# Redesigning an Antibody Against a DUF3368 Domain-Containing Protein

The target was a DUF3368 domain-containing protein from Cyanophyceae, possibly one domain of a longer chain.

Target sequence: MLIKRVIINSSPLIVLFKSKQTDLLPQLFDEILVPGAVWDEVTAGRKNDVAATGLMKVSWAQRIEMTEISPEVLAWDLGKGESAVLGLALKKPGFAVIIDDRAARRCAQSFGVVTMLF

Starting antibody Fv, each chain numbered sequentially: VH: QVQLVQSGAEVKKPGASVKVSCKASGYTLFFNPSTWVRQAPGQGLEWMGWILPVFGLINYAQRLQGRVTMTTDTSTSTAYMELRSLRSDDTAVYYCARLVLQDGDKLLRYFDPWGQGTLVTVSS VL: DIQMTQSPSSLSASVGDRVTITCRASQSVSDFFNWYQQKPGKAPKLLISAADDLQSGVPSRFSGSGSGTDFTLTISSLQPDDFATYYCQQMLNLTATFGQGTKLEIK

This is the structural model for those sequences.
């Protein structure tokens, strides 16, 4: 059990909220970073969205603003959330990423970023 | 309603491998870690490790690292534990259990329920 | 590794007795601490989670107390069904360590 620090993307986070499984995250990890782009995507839109209201209530999620994303990540033409997750991971050694998109996983692997299966 | 049913007893020779199955009902393995514990005759409980499919996370007991493999098949709701290079002191009853980590805001870390156990006998 | 030491290793008692079993952790385990009961030929059964949280269906004569390093299981009035082996367990680092067990026998 060596992975204690993670950066999580929108889709895994939404799935965990909707399945009522988000308490796994603070049980398993010491630091859980949510890039601003991911935070905004999860909290956008619907009034009764469990993920939107839930993310704003939990104490374990750390919102991190990204002002610049490496051109190497941008070249992969990923979504805004995935780009923010991987851009942050390149600046934060020792963080693994929780992502489900195939292209985003391939991008992470190409940079030697540890990915968690979702 | 939540239950774990394990495969039957096995007799093995030293050097062989054994794979024990644990079928879960009443909950999903994908979000709930499956843990394995063994008990040698007349001895106490020894934790072997757990597996959590949703993140591909596995945590093996240090003493068993390199000899044990834990897997799941979520389509059949079955967890597996394989122990290789068996020795006579691996003779034990092998239990699977659900590791419970969550109940709302409450941080929990306990094993419930347990499977019925699988006797593995290693003899020459 | 966190070591769990139970005391006593075995105990003889009569129906109606008050029984106390202790468990000491080699370092603080906070409240990530559990008690299990095991009868011969059966799987362990969870009695108490989080040091003092009695599981549903467990008789109220069972109680747990303690925090950090020193934990106690108490049976206030021993019944015939309570003769078993009891194990403490810690899960602080998402790794489990069990005590060596306490065998409770009829006198």

Every structure and every effect on binding described below was computed from a model of the interface; none was measured in the laboratory.

## 1. Heavy-chain Leu57Met

The first candidate changed one residue of the working design, which at this point was the starting antibody. Heavy-chain Leu57 sat in CDR-H2, the second binding loop of the heavy chain, and packed against target Met116.

Our calculations indicated that Leu57Met favored complex formation with the target, by a plain margin. The swap was carried forward.

Heavy-chain Met57 packed on target Phe29 as well as Met116, while heavy-chain Phe31 gave up its contact with target Leu16. Methionine is greasy, like the residues it met, which probably suited it to this spot. The contacts alone did not settle why it should outdo leucine.

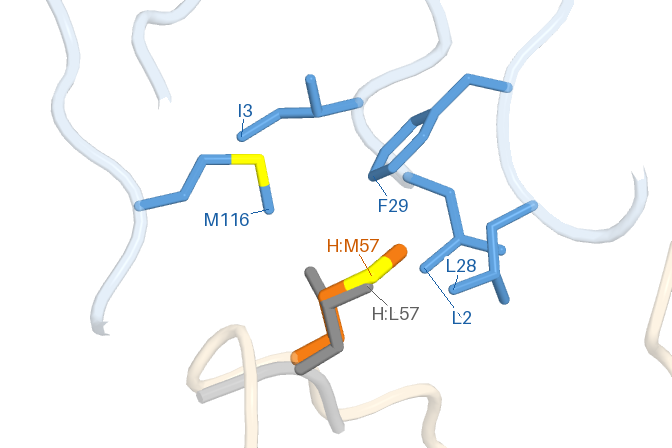
Close-up of heavy-chain Leu57Met with target Leu2, Ile3, Leu28, Phe29 and Met116; the old side chain is gray, the new one orange and the target's residues blue. Dashes in these pictures mark polar contacts in a single prediction; the text counts only contacts that most of the models share.

## 2. Heavy-chain Leu108Phe

The next swap fell in CDR-H3, the third heavy-chain loop. Heavy-chain Leu108 made only a glancing contact with target Gln27.

Applied to the working design, Leu108Phe was predicted to favor binding, again plainly. Phe108 joined Met57 in the working design.

The backbone of heavy-chain residue 108 now formed a hydrogen bond to target Gln27, and so did the neighboring heavy-chain Arg109. Neither bond came from the new aromatic ring, so the benefit may have been indirect, through a shift of the loop.

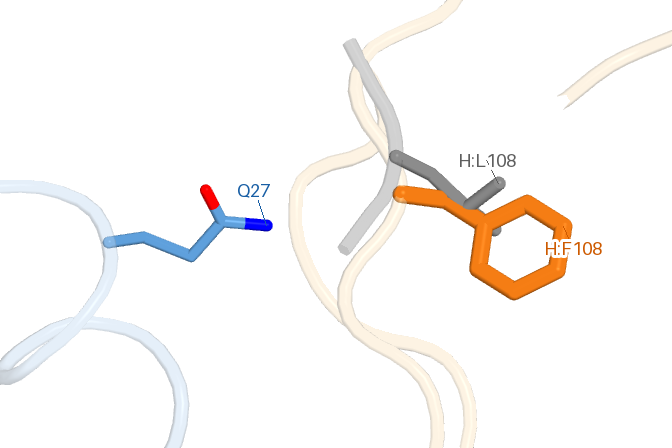
Close-up of heavy-chain Leu108Phe with target Gln27.

## 3. Heavy-chain Leu52Ile

Heavy-chain Leu52, in CDR-H2, packed on target Leu28. This candidate replaced it with its isomer, isoleucine.

Following Leu52Ile, the binder was expected to bind the target about as tightly as the working design. The swap was not kept, and Leu52 stayed.

Heavy-chain Ile52 still packed on target Leu28. Around it, heavy-chain Phe31 reached target Val15 and heavy-chain Pro33 reached target Leu24, while light-chain Leu94 lost target Leu2. Leucine and isoleucine are equally large and greasy, which probably explains the even result.

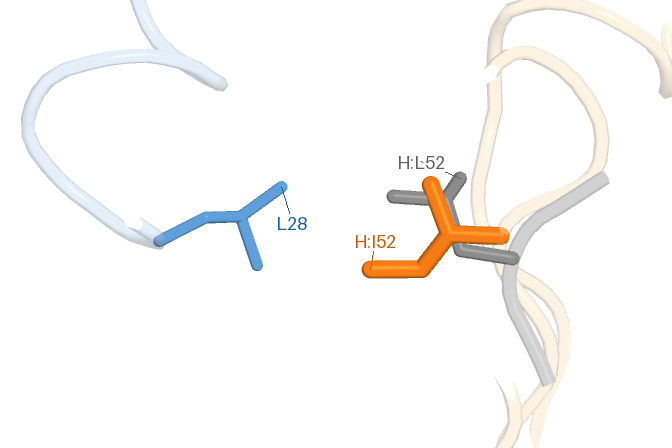
Close-up of heavy-chain Leu52Ile with target Leu28.

## 4. Heavy-chain Phe31Tyr

Heavy-chain Phe31, in CDR-H1, packed on target Leu16, Ser19 and Gln21. Tyrosine kept the aromatic ring and added a hydroxyl group.

By the model's reckoning, the Phe31Tyr candidate was a plainly weaker binder than the working design. Phe31 was retained.

Yet heavy-chain Tyr31 kept all three contacts, added target Leu24 and made a hydrogen bond to target Ser19. Nearby, heavy-chain Phe55 gained target Leu25 and heavy-chain Leu101 lost Leu24. These contacts did not explain the loss. One possibility is that burying the polar hydroxyl cost more than its hydrogen bond returned.

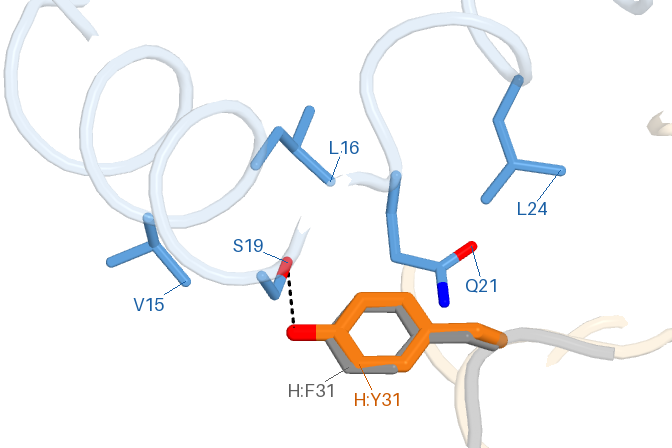
Close-up of heavy-chain Phe31Tyr with target Val15, Leu16, Ser19, Gln21 and Leu24.

## 5. Heavy-chain Leu107Tyr

Heavy-chain Leu107, in CDR-H3, packed on target Gln27. The candidate put a larger, aromatic side chain there.

After Leu107Tyr, the binder was predicted to hold on to the target about as tightly as the working design did. Leu107 therefore remained.

Heavy-chain Tyr107 touched target Asp23 and Pro26 in addition to Gln27, and heavy-chain Phe55 gained target Leu25. The wider footprint brought no predicted benefit, and the contacts did not show why.

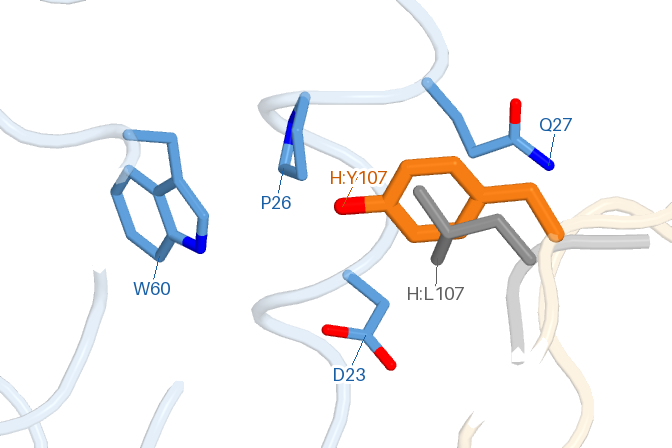
Close-up of heavy-chain Leu107Tyr with target Asp23, Pro26, Gln27 and Trp60.

## 6. Heavy-chain Phe30Tyr with Leu107Met

This candidate carried two swaps. Heavy-chain Phe30, in CDR-H1, had no lasting contact with the target. Heavy-chain Leu107, in CDR-H3, packed on target Gln27.

Our calculations indicated that Phe30Tyr and Leu107Met together favored complex formation with the target, by a plain margin. Both entered the working design.

Heavy-chain Tyr30 only grazed target Phe118. Heavy-chain Met107 packed on target Pro26 and Gln27, and heavy-chain Asp103 gained a hydrogen bond to Gln27. The larger change in contacts lay around residue 107, but the swaps were never separated, so neither can be given the credit.

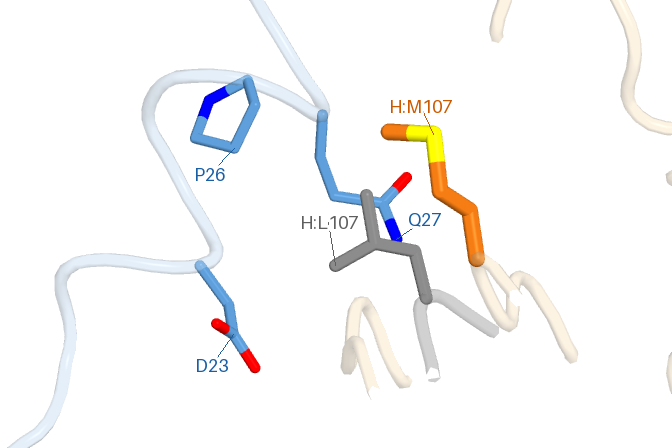
Close-up of heavy-chain Leu107Met with target Asp23, Pro26 and Gln27.

## 7. Heavy-chain Phe55Ile

Heavy-chain Phe55, in CDR-H2, packed on target Leu16, Leu24, Leu28, Phe29, Ile98 and Phe118. Its backbone also shared a hydrogen bond with the backbone of target Leu117.

Applied to the working design, Phe55Ile was predicted to disfavor binding, and by a large margin. Phe55 was kept.

Heavy-chain Ile55 packed only on target Phe29 and Ile98, and the backbone bond to Leu117 was gone. Heavy-chain Leu52 lost target Leu28, and heavy-chain Asp103 lost its backbone hydrogen bond to target Asp23. New contacts from heavy-chain Met57, Leu101 and Gln102 did not make up for this. Isoleucine is greasy but smaller than phenylalanine and has no ring, so it probably could not cover the same surface.

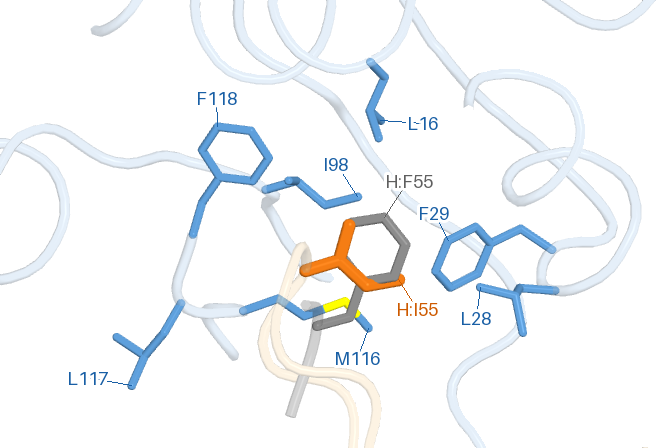
Close-up of heavy-chain Phe55Ile with target Leu16, Leu28, Phe29, Ile98, Met116, Leu117 and Phe118.

## 8. Heavy-chain Leu52Gly

This candidate returned to heavy-chain Leu52 in CDR-H2, which packed on target Leu28, and removed its side chain altogether.

Following Leu52Gly, the binder was expected to bind the target far less tightly than the working design. Leu52 stayed in place.

Heavy-chain Gly52 had no lasting contact with the target. In CDR-H3, heavy-chain Asp103 lost its hydrogen bond to target Gln27 and Met107 its packing on Pro26, while heavy-chain Phe55 gained Leu25. Isoleucine had been tolerated here, so the likely need was for a greasy side chain of some size, which glycine lacks.

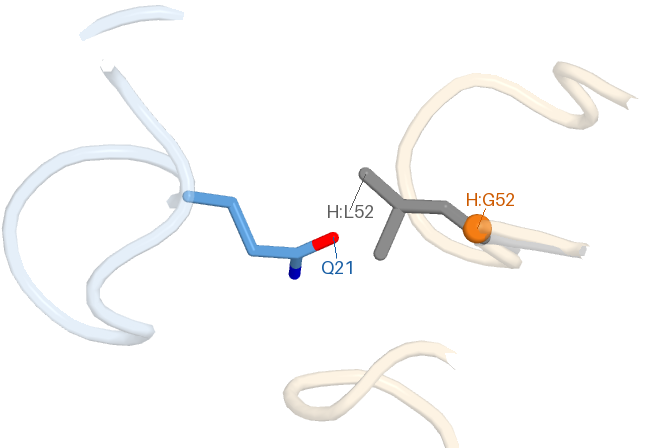
Close-up of heavy-chain Leu52Gly with target Gln21, the old binder laid onto the new pose.

## 9. Heavy-chain Arg109Ile

Heavy-chain Arg109, in CDR-H3, made a hydrogen bond to target Gln27. The candidate exchanged this charged residue for a greasy one.

By the model's reckoning, the Arg109Ile candidate was a far weaker binder than the working design. Arg109 was retained.

Heavy-chain Ile109 made no lasting contact with the target. Elsewhere, heavy-chain Met57 lost target Leu28, Asn59 lost Leu2 and Leu101 lost Leu24, while Phe55 gained Met116. Isoleucine's side chain cannot form hydrogen bonds, so losing the link to polar Gln27 was probably part of the cost.

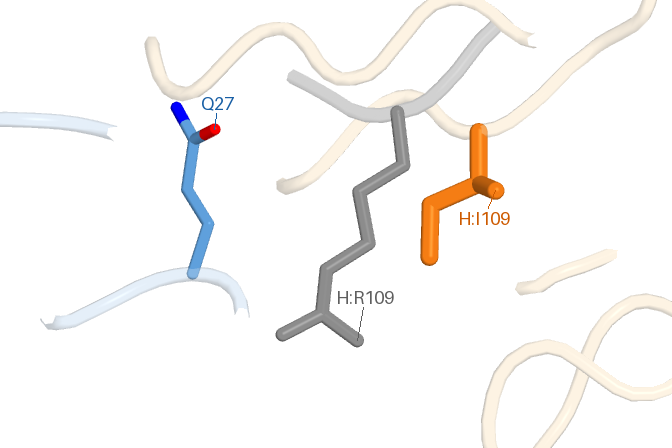
Close-up of heavy-chain Arg109Ile with target Gln27.

## 10. Heavy-chain Gln102Arg

Heavy-chain Gln102, also in CDR-H3, only brushed target Asp23 and Gln27. Arginine brought a positive charge close to the acidic Asp23.

After Gln102Arg, the binder was predicted to hold on to the target about as tightly as the working design did. Gln102 was left unchanged.

The backbone of heavy-chain Arg102 formed a hydrogen bond to target Gln27, but its side chain settled into no lasting contact with Asp23. That may be why the added charge had little predicted effect.

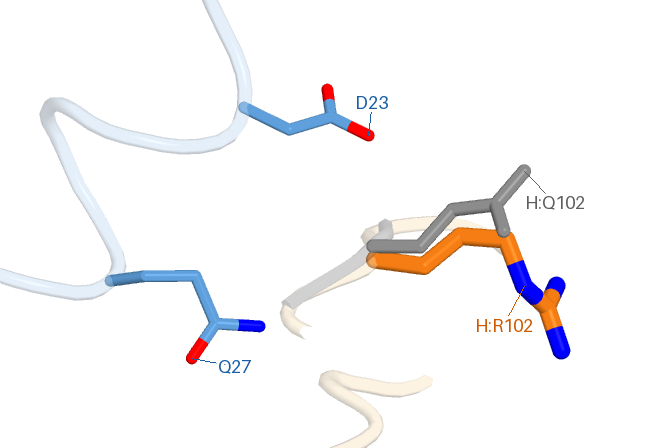
Close-up of heavy-chain Gln102Arg with target Asp23 and Gln27.

## 11. Heavy-chain Phe55Ser

Heavy-chain Phe55 was tested again, still packed on target Leu16, Leu24, Leu28, Phe29, Ile98 and Phe118 and bonded through its backbone to Leu117. This time the replacement was small and polar.

Our calculations indicated that Phe55Ser strongly disfavored complex formation with the target. Phe55 remained.

The model could not place this candidate reliably, so its new contacts cannot be read. Serine offers neither the bulk nor the greasy surface of phenylalanine, a likely reason for the loss.

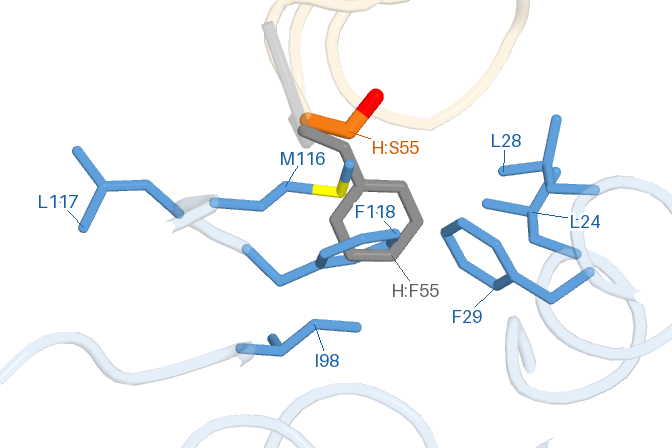
Close-up of heavy-chain Phe55Ser with target Leu24, Leu28, Phe29, Ile98, Met116, Leu117 and Phe118.

## 12. Heavy-chain Val54Tyr with Leu101Ile

Two swaps came together here. Heavy-chain Val54, in CDR-H2, packed on target Phe118. Heavy-chain Leu101, in CDR-H3, packed on target Leu24 and Gln27.

Applied to the working design, the pair was predicted to disfavor binding by a large margin. Neither swap was kept.

Heavy-chain Tyr54 left target Phe118, packed on Val15 and Leu16, and made a side-chain hydrogen bond to the backbone of Pro12. Heavy-chain Ile101 kept both of its predecessor's contacts. Heavy-chain Leu52 lost target Leu28, and Phe55 lost its backbone bond to Leu117. The bulk of Tyr54 may have disturbed the loop, but the pair was not separated, so the blame cannot be assigned.

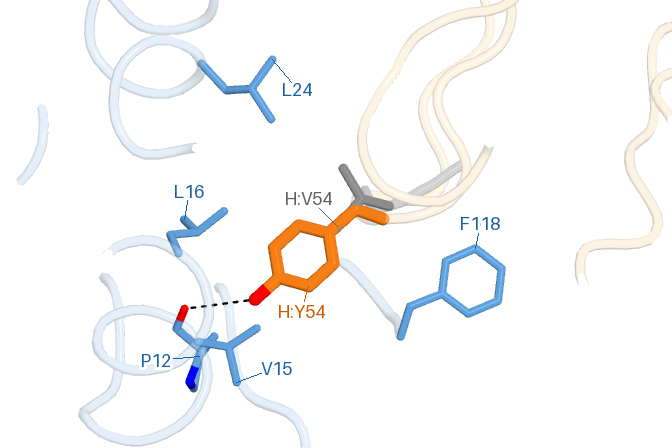
Close-up of heavy-chain Val54Tyr with target Pro12, Val15, Leu16, Leu24 and Phe118.

## 13. Heavy-chain Met57Ile

Heavy-chain Met57, in CDR-H2, by now packed on target Leu28, Phe29 and Met116. The candidate tried a branched greasy residue instead.

Following Met57Ile, the binder was expected to bind the target about as tightly as the working design. Met57 stayed.

Heavy-chain Ile57 kept target Leu28 and Met116 but lost Phe29, and heavy-chain Trp50 lost target Leu2. Both side chains are greasy, which probably mattered more here than the contact with Phe29.

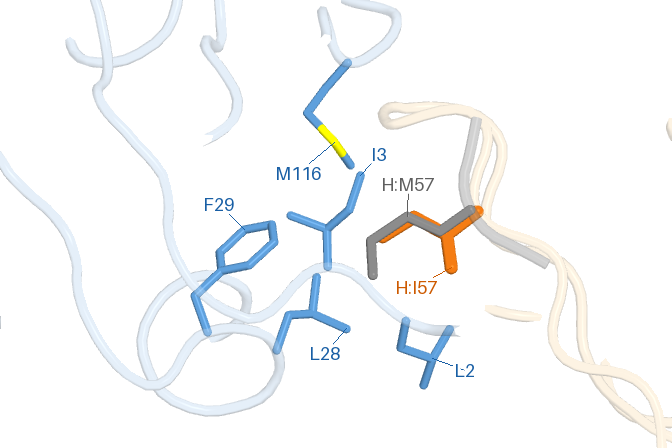
Close-up of heavy-chain Met57Ile with target Leu2, Ile3, Leu28, Phe29 and Met116.

## 14. Heavy-chain Val54Asn

Heavy-chain Val54, in CDR-H2, packed on target Phe118. Asparagine was similar in size but polar.

By the model's reckoning, the Val54Asn candidate was a plainly weaker binder than the working design. Val54 was kept.

Heavy-chain Asn54 still packed on target Phe118. Around it, heavy-chain Leu52 lost target Leu28, Leu101 lost Leu24 and Asp103 lost its hydrogen bond to Gln27, while Phe31 and Phe55 gained greasy contacts. A polar side chain against greasy Phe118 was probably a poor match.

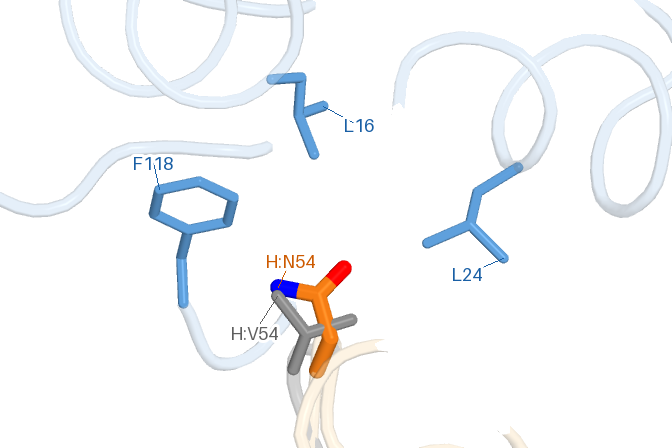
Close-up of heavy-chain Val54Asn with target Leu16, Leu24 and Phe118.

## The final design

The best design overall was the working design left after candidate 6, with heavy-chain Phe30Tyr, Leu57Met, Leu107Met and Leu108Phe. It was predicted to bind far more tightly than the starting antibody.

Final design: VH: QVQLVQSGAEVKKPGASVKVSCKASGYTLYFNPSTWVRQAPGQGLEWMGWILPVFGMINYAQRLQGRVTMTTDTSTSTAYMELRSLRSDDTAVYYCARLVLQDGDKMFRYFDPWGQGTLVTVSS VL: DIQMTQSPSSLSASVGDRVTITCRASQSVSDFFNWYQQKPGKAPKLLISAADDLQSGVPSRFSGSGSGTDFTLTISSLQPDDFATYYCQQMLNLTATFGQGTKLEIK

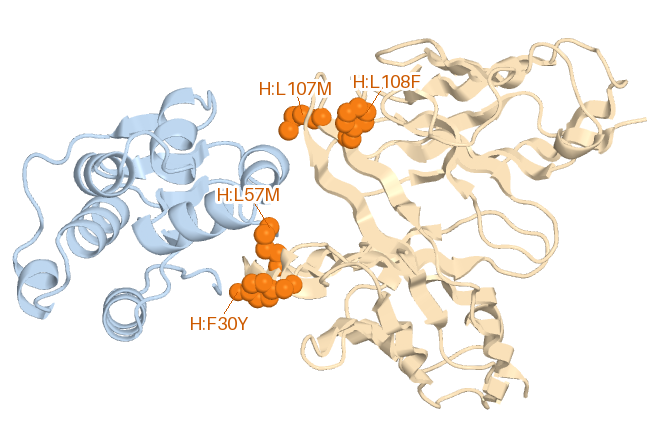
The whole final complex, with the target pale blue, the binder pale orange and the side chains that differ from the start shown as orange spheres.

## What this target wants from a binder

The predictions favored a greasy CDR-H2 set against the target's greasy surface. Heavy-chain Phe55 was its center, touching target Leu16, Leu24, Leu28, Phe29, Ile98 and Phe118. Both smaller replacements, isoleucine and serine, were predicted to be very costly, so a large aromatic residue is the choice to keep.

Around it, heavy-chain position 52 favored a greasy side chain facing target Leu28: leucine and isoleucine scored alike, and glycine fared far worse. Position 57 favored methionine over leucine, with isoleucine about equal to methionine. At position 54, valine suited target Phe118 better than asparagine did; tyrosine is doubtful, since it was tried only alongside a swap at 101. In CDR-H1, position 31 favored phenylalanine over tyrosine, even though tyrosine gained a hydrogen bond.

CDR-H3 faced a more polar area around target Gln27. There the predictions favored keeping heavy-chain Arg109, which can hydrogen-bond to Gln27, and avoiding a greasy replacement. Phenylalanine was favored at 108, perhaps for its effect on the loop. Position 107 accepted leucine or tyrosine equally; methionine appeared only in a favorable pair with Phe30Tyr, so its own value remains open. Position 102 seemed tolerant, with glutamine and arginine predicted to be equivalent.

The broader lesson is that counting contacts was not enough. Tyrosine at 31 and at 107 each touched more of the target without a predicted gain. The predictions favored matching the character of the surface: greasy and well filled in CDR-H2, with hydrogen bonding to Gln27 preserved in CDR-H3.